# Fitting a minibinder to a sugar ABC transporter ATPase

A phenylalanine juts from a helix at this site on a Burkholderiaceae sugar ABC transporter ATPase, with charged residues and a hydrophobic strand nearby. All structures and outcomes here are model predictions, untested by experiment.

Target sequence: MKRFLLLLPAALLAACGSAPSSDSAASGSAPMIYVSSARPAHAIANCLDSRLSGTEQSQHNGVTDITVGSRSYFVTLTPSGGGSVVKVVRGTGSEPAEEAMRFAIARCVI

Starting 73-residue binder: DVARRIIKKAEEIISGGKSPEEFEKLEKEIKETKAISESKKQLVLAVLQQFKKSESSDKKSDLLKIFYALLNQ

Predicted starting complex, target first:
């Protein structure tokens, strides 16, 4: 139990996706938010658009991408089992503050 | 278990209008638990911070619903 901690992180890095690299590290930084939601991607996207300023949305291969502000946050909504996996990567912008962004996500993924 | 205990404490503090000390104890407990993923902790803490800023009873009720939904998923 105690000595398997090193092995468990490596096993998680071998999870699905593209290369066996860490999902959180594959894009250059760990995701700010990584959670599952029972809501479909379109419902989450509409909720975020109504609550956040400066959102732009696009869809590619069933995945919804949302840019918040100019380059403040990058949201990816991936359909999974009737719901969505929500991933947020922090960009270079300063607004909205991380707390406000987390609250907006919290409201929209329930 | 731990998640349900945190929910119960949060409900008591939020509904009872308890002291800032009780808020800080709850925040520390949420930060230190290993029963909740780090991403979920950060969402829960953001909701709790909004509650500390809110003076409206309607907003407090909405915040409590969000808090409950996050911890029961």
């Amino acid at each position: 139990m105690k000595r398997f901690l090193l092995l468990l992180p490596a096993a998680l890095l071998a999870a699905c996706g593209s290369a066996p690299s860490s999902d959180s590290a594959a894009s250059g930084s760990a995701p700010m938010i990584y959670v599952s939601s029972a809501r479909p991607a379109h419902a989450i996207a509409n909720c975020l658009d109504s609550r956040l300023s400066g959102t732009e949305q696009s869809q590619h291969n069933g995945v919804t991408d949302i840019t918040v502000g100019s380059r403040s946050y990058f949201v990816t909504l991936t359909p999974s089992g009737g719901g969505s996996v929500v991933k947020v990567v922090r960009g270079t912008g300063s607004e909205p503050a991380e707390e406000a962004m987390r609250f907006a996500i919290a409201r929209c993924v329930i | 278990d731990v998640a349900r205990r945190i929910i119960k404490k949060a409900e008591e503090i939020i509904s009872g209008g308890k002291s800032p000390e009780e808020f800080e104890k709850l925040e520390k407990e949420i930060k230190e638990t290993k029963a909740i993923s780090e991403s979920k902790k950060q969402l829960v803490l953001a909701v709790l911070q909004q509650f500390k800023k809110s003076e409206s009873s309607d907003k407090k009720s909405d915040l409590l619903k969000i808090f409950y939904a996050l911890l029961n998923q």

That phenylalanine is the target's F103. The binder's helix 3 runs past it, from the target's I33–V35 strand to E99, while helix 4 covers the target's F103, A106, R107 and I110. Every substitution below is in the binder, made on the best design so far.

## S39L, V47Y, Q49K and I66F

Q: What do bulkier side chains across both helices do?

A: Predicted affinity is far lower, with no reliable pose. V47 and I66 both touched the target's F103, so aromatic replacements may crowd it, though no substitution is isolated.

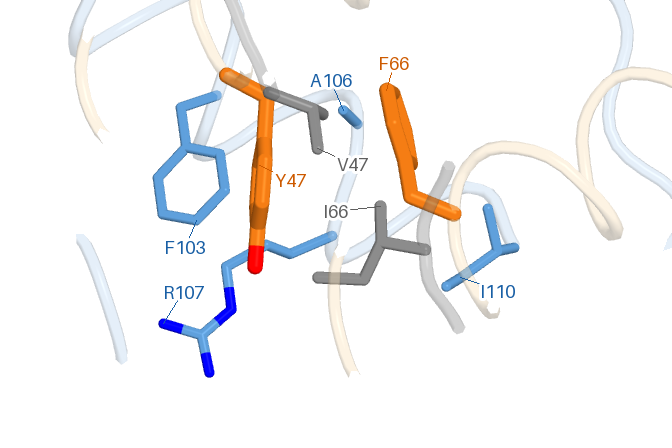
I66F and V47Y overlaid on the earlier pose near F103 and I110, with old side chains gray, new ones orange and target residues blue. The close-ups each come from a single predicted structure, whose polar contacts are dashed; the description keeps to bonds found in a majority of the models.

## A46M and I66T

Q: How does a longer residue 46 fare with a polar residue 66?

A: Computed binding drops sharply, and the pose is uncertain. Methionine may not fit where A46 met the target's R102, and threonine offers less hydrophobic surface to F103 and I110.

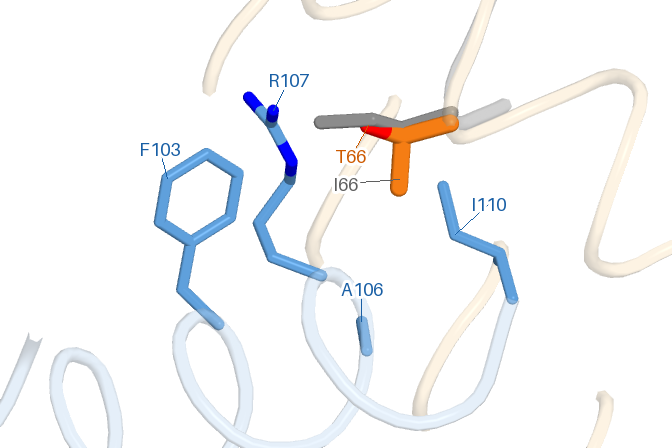
I66T beside the target's F103, A106, R107 and I110.

## I66A and L70V

Q: What if helix 4 carries smaller hydrophobes?

A: This is expected to hurt badly. Both original residues rested against the target's A106 and I110. No dependable pose emerges, perhaps because shorter side chains leave that patch uncovered.

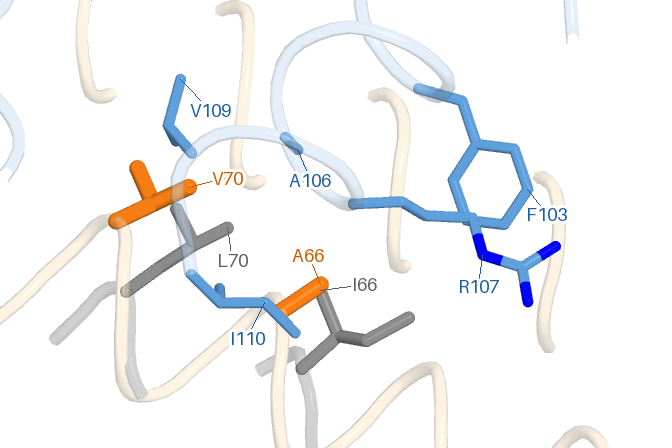
I66A and L70V near the target's A106 and I110.

## K40E, L43A, A46I and L70Q

Q: Can the interface trade two leucines for bulk at 46 and an acid at 40?

A: Predicted affinity is much lower, and placement is unclear. L43 nestled among the target's I33, V35, R102, I105 and A106, a hollow alanine probably cannot fill. The other substitutions may contribute.

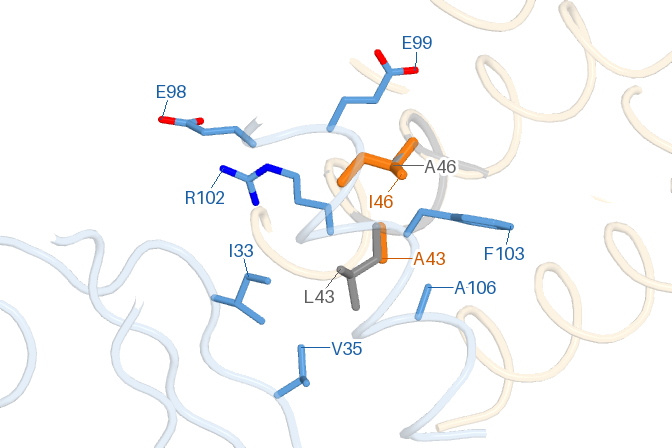
L43A and A46I overlaid on the earlier pose near the target's I33, V35 and R102.

## K53R and L70I

Q: What about two conservative swaps?

A: Computed binding goes down steeply, leaving no trustworthy pose. K53 formed a salt bridge with the target's E99, and L70 met A106 and I110. Charge and hydrophobicity are preserved, so shape may matter at either position.

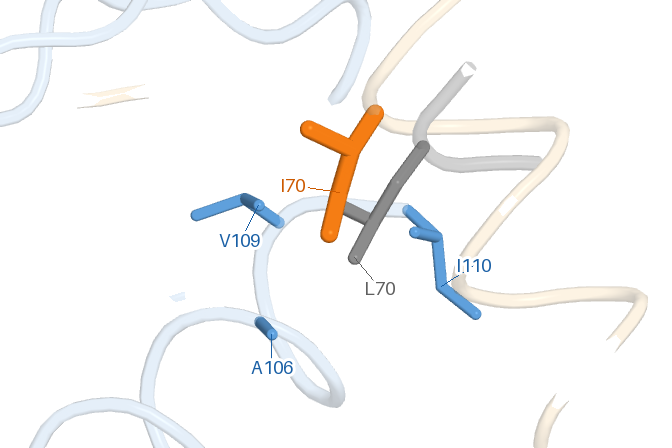
L70I beside the target's A106, V109 and I110.

## Q42A, Q50I, K53Q and I66G

Q: What happens when three polar contacts change and residue 66 becomes glycine?

A: Predicted affinity is far lower, without a settled pose. Glutamine cannot keep the salt bridge to the target's E99, while glycine removes a hydrophobic contact and may loosen helix 4.

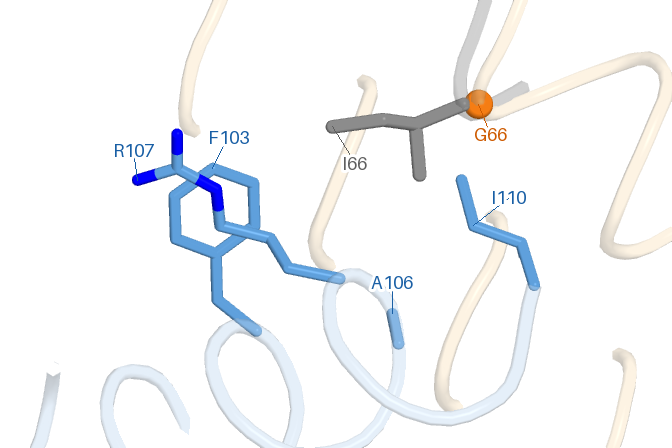
I66G overlaid on the earlier pose near the target's F103 and I110.

## L43W and Q73V

Q: How do tryptophan at 43 and a terminal valine fare?

A: The pair is expected to hurt greatly, and the model cannot place the binder reliably. Q73 only grazed the target, so the likelier cause is tryptophan overfilling L43's hollow.

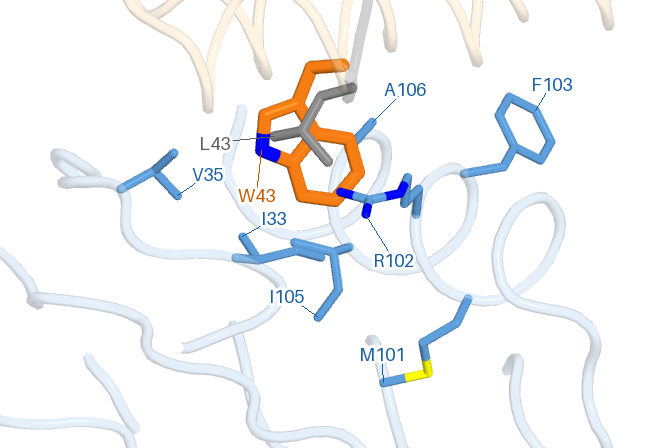
L43W overlaid on the earlier pose among the target's I33, V35, I105 and A106.

## A46G, K53D, I66M and L70I

Q: What do glycine, a charge reversal and reshaped hydrophobes do together?

A: Computed binding falls a long way, with no credible pose. Aspartate could repel the target's E99, and the new hydrophobes may fit A106 and I110 poorly.

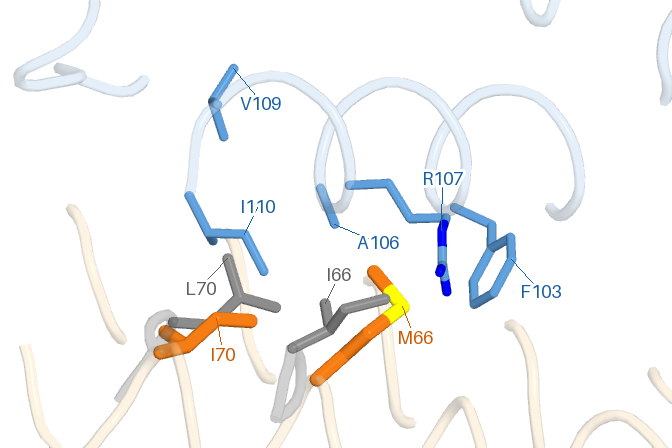
I66M and L70I near the target's A106 and I110.

## S39H and V47T

Q: How do histidine and threonine suit helix 3?

A: Predicted affinity is about the same, so the starting design stays. H39 keeps serine's hydrogen bond to the target's Y34 backbone and also touches I33, while T47 only brushes F103 and A106. A gain and a loss may cancel.

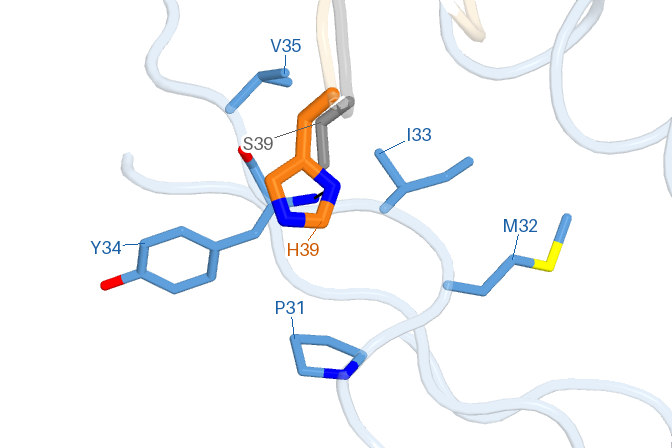
S39H beside the target's I33 and Y34.

## I6L and Q49R

Q: What does arginine at 49 do alongside a helix 1 swap?

A: Computed binding goes up, making this the best design so far. R49 lies against the target's E99, as glutamine did, but brings a complementary charge. That plausibly explains the gain, although L6, which makes no lasting target contact, could contribute.

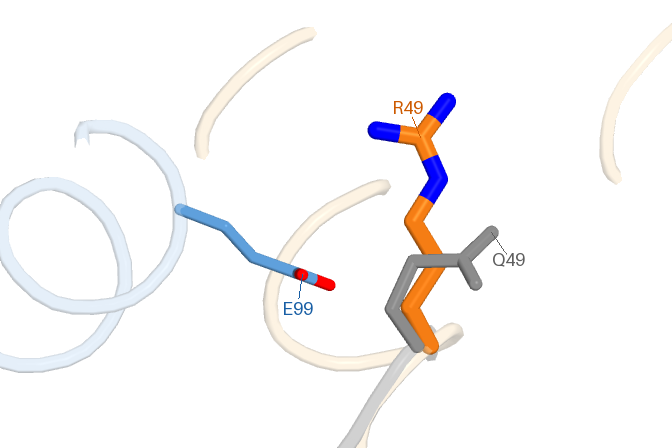
Q49R beside the target's E99, with the old binder overlaid on the new pose.

## Q73F

Q: What does an aromatic ring at the C-terminus do?

A: It is expected to hurt and is not kept. Where glutamine skimmed the surface, F73 presses against the target's V35, S36, S37 and V109. The binder's L70 gains contact with the target's A106 while I66 loses it, so the ring may shift helix 4.

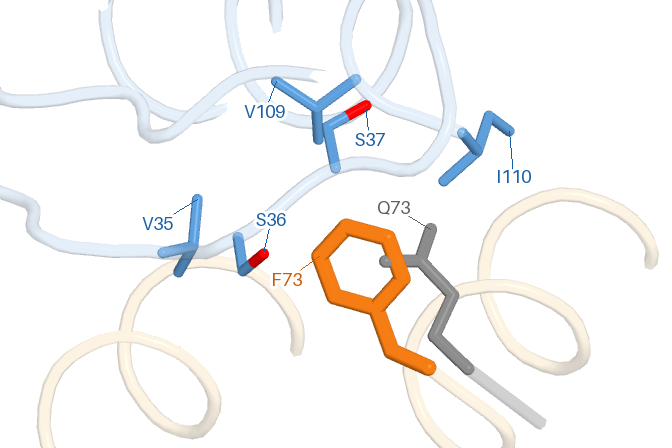
Q73F near the target's V35, S36, S37 and V109.

## Q50K

Q: How does lysine compare with glutamine at 50?

A: Computed binding is essentially unchanged, and Q50 stays. Both lie against the target's F103, presumably through their hydrocarbon stems. The binder's L70 also reaches A106, without evident benefit.

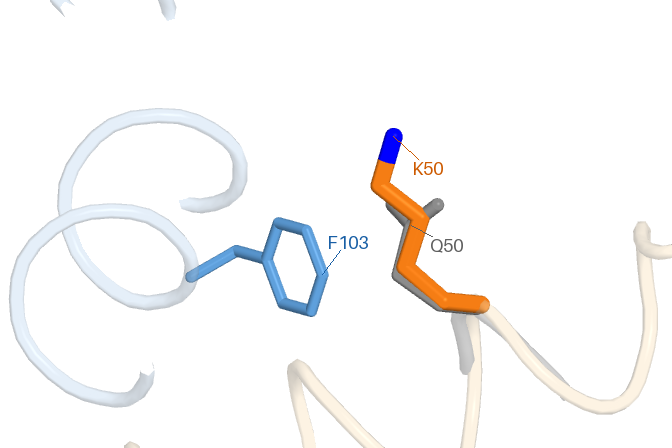
Q50K beside the target's F103.

## S39R, K53A, I66T and L70V

Q: What if residue 39 grows while three others shrink?

A: Predicted affinity is much lower, and the pose is unresolved. The substitutions remove a positive charge near the target's E99 and probably thin the cover over I110. R39's own effect is unknown.

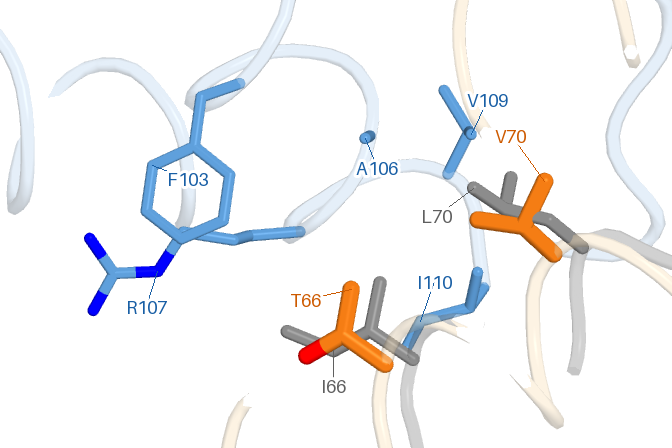
I66T and L70V overlaid on the earlier pose near the target's A106 and I110.

## A69I

Q: What does a larger hydrophobe at 69 do?

A: Computed binding goes down, so alanine stays. Both residues touch only the target's I110, leaving the loss unexplained by contacts. Isoleucine's branching may suit this helix position less well.

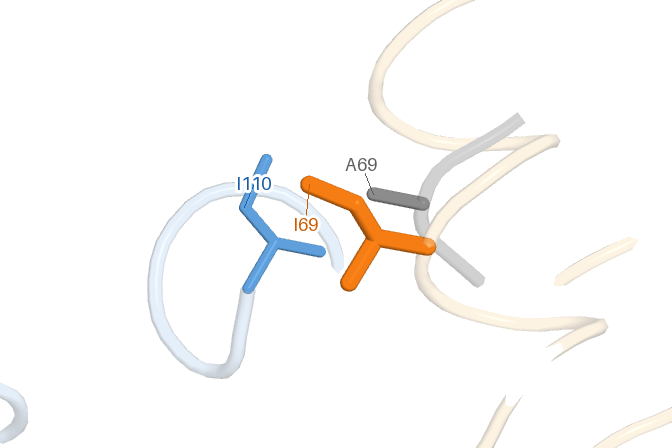
A69I beside the target's I110.

## Q42G

Q: What happens when residue 42 loses its side chain?

A: Predicted affinity is higher, and this becomes the best design so far. Glycine hardly reaches the target's R102, which glutamine leaned on. Meanwhile, the binder's A46 gains F103, L70 gains A106, and Q73 hydrogen-bonds to V109's backbone. Removing bulk may let the helices settle closer.

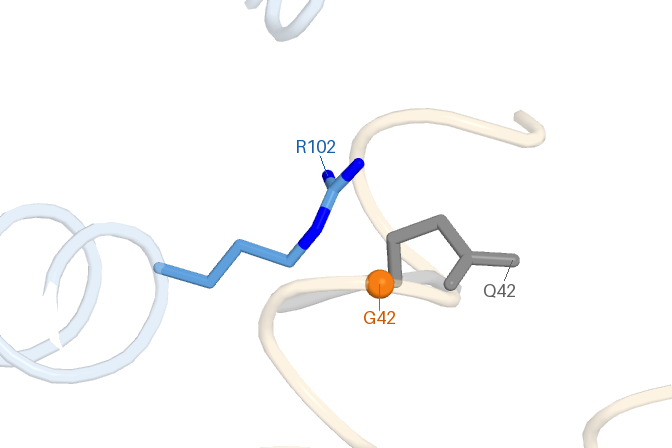
Q42G beside the target's R102.

## S39D, L45G, A46G and V47I

Q: How does helix 3 take an acid, two more glycines and an isoleucine?

A: These are expected to hurt severely, and no convincing pose remains. Added glycines may destabilize the helix and forfeit A46's contacts with the target's R102 and F103. Aspartate may also suit the Y34 backbone poorly.

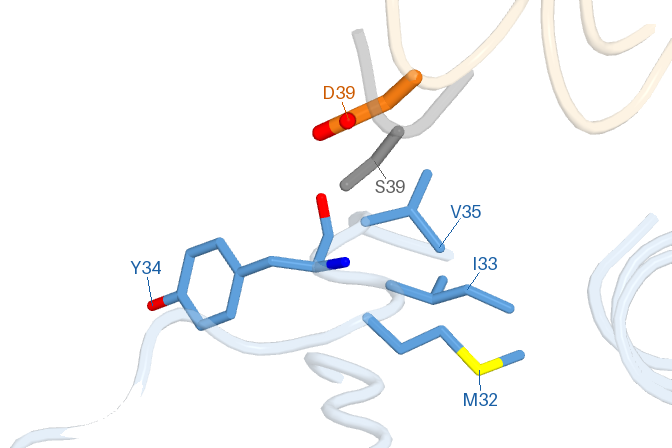
S39D near the target's I33 and Y34.

## K40I, L43V, A46S and Q73T

Q: What about valine at 43, with three accompanying swaps?

A: Computed binding plunges, and the pose is doubtful. Valine may underfill the hollow between the target's strand and helix, while serine puts a hydroxyl near F103. Neither is tested alone.

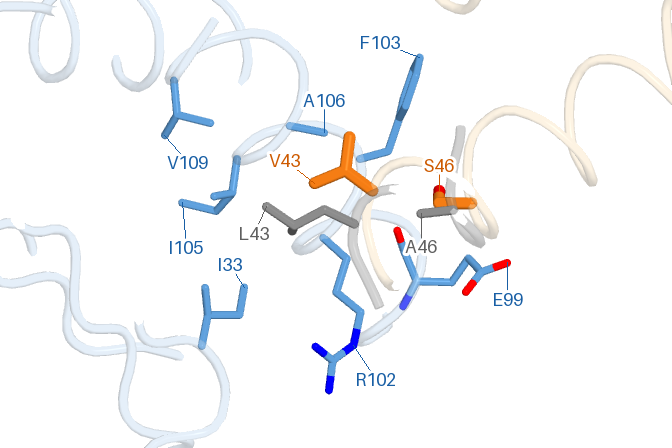
L43V and A46S overlaid on the earlier pose near the target's I33, R102 and F103.

## D1S, S56D, S57Q and Y68K

Q: What do substitutions away from the interface do?

A: Predicted affinity is higher, and all four are kept. None contacts the target steadily, before or after, and the binder's Q73 loses its hydrogen bond to V109. The contacts do not explain the gain.

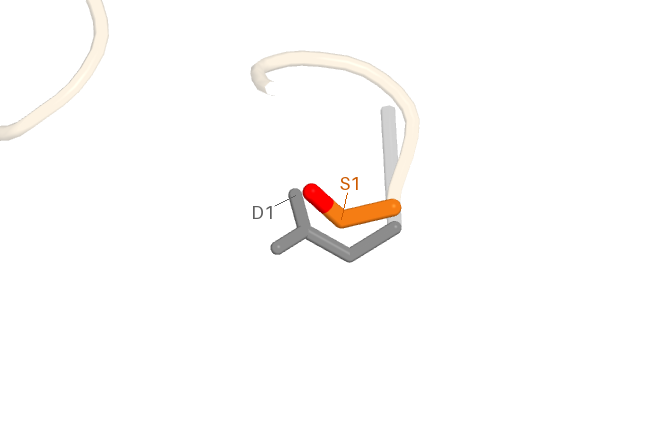
D1S, with no target residue close enough to draw.

## The final design

The overall best carries D1S, I6L, Q42G, Q49R, S56D, S57Q and Y68K. Its predicted affinity is far higher than at the start, and its modelled interface is confident, with R49 now forming a salt bridge to the target's E99.

Final sequence: SVARRLIKKAEEIISGGKSPEEFEKLEKEIKETKAISESKKGLVLAVLRQFKKSEDQDKKSDLLKIFKALLNQ

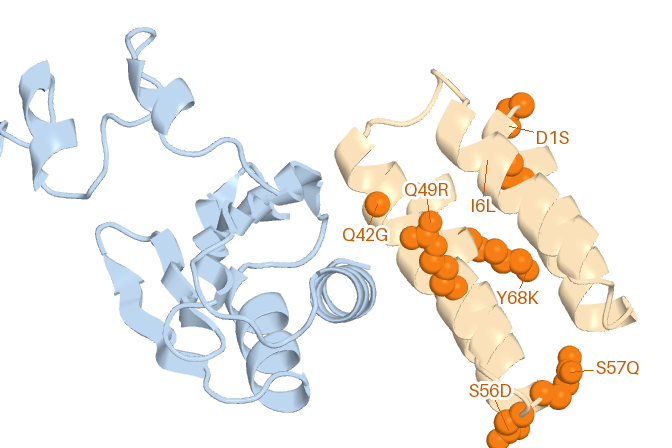
The final complex, with the target pale blue, the binder pale orange and changed side chains as orange spheres.

## What this target wants

The predictions favor a close-fitting hydrophobic core: binder L43 between the target's strand and helix, A46, V47 and L63 around F103, and I66, A69 and L70 against I110. Every design altering 43, 46, 66 or 70 fares far worse, though always with several substitutions at once.

Around that core, they favor a hydrogen-bonding serine or histidine at 39 for the target's Y34 backbone, glycine at 42, arginine at 49 facing E99, and glutamine or lysine at 50. K53 is safest left alone. They disfavor added bulk at 69, phenylalanine at 73, and combinations that shrink or overfill the core.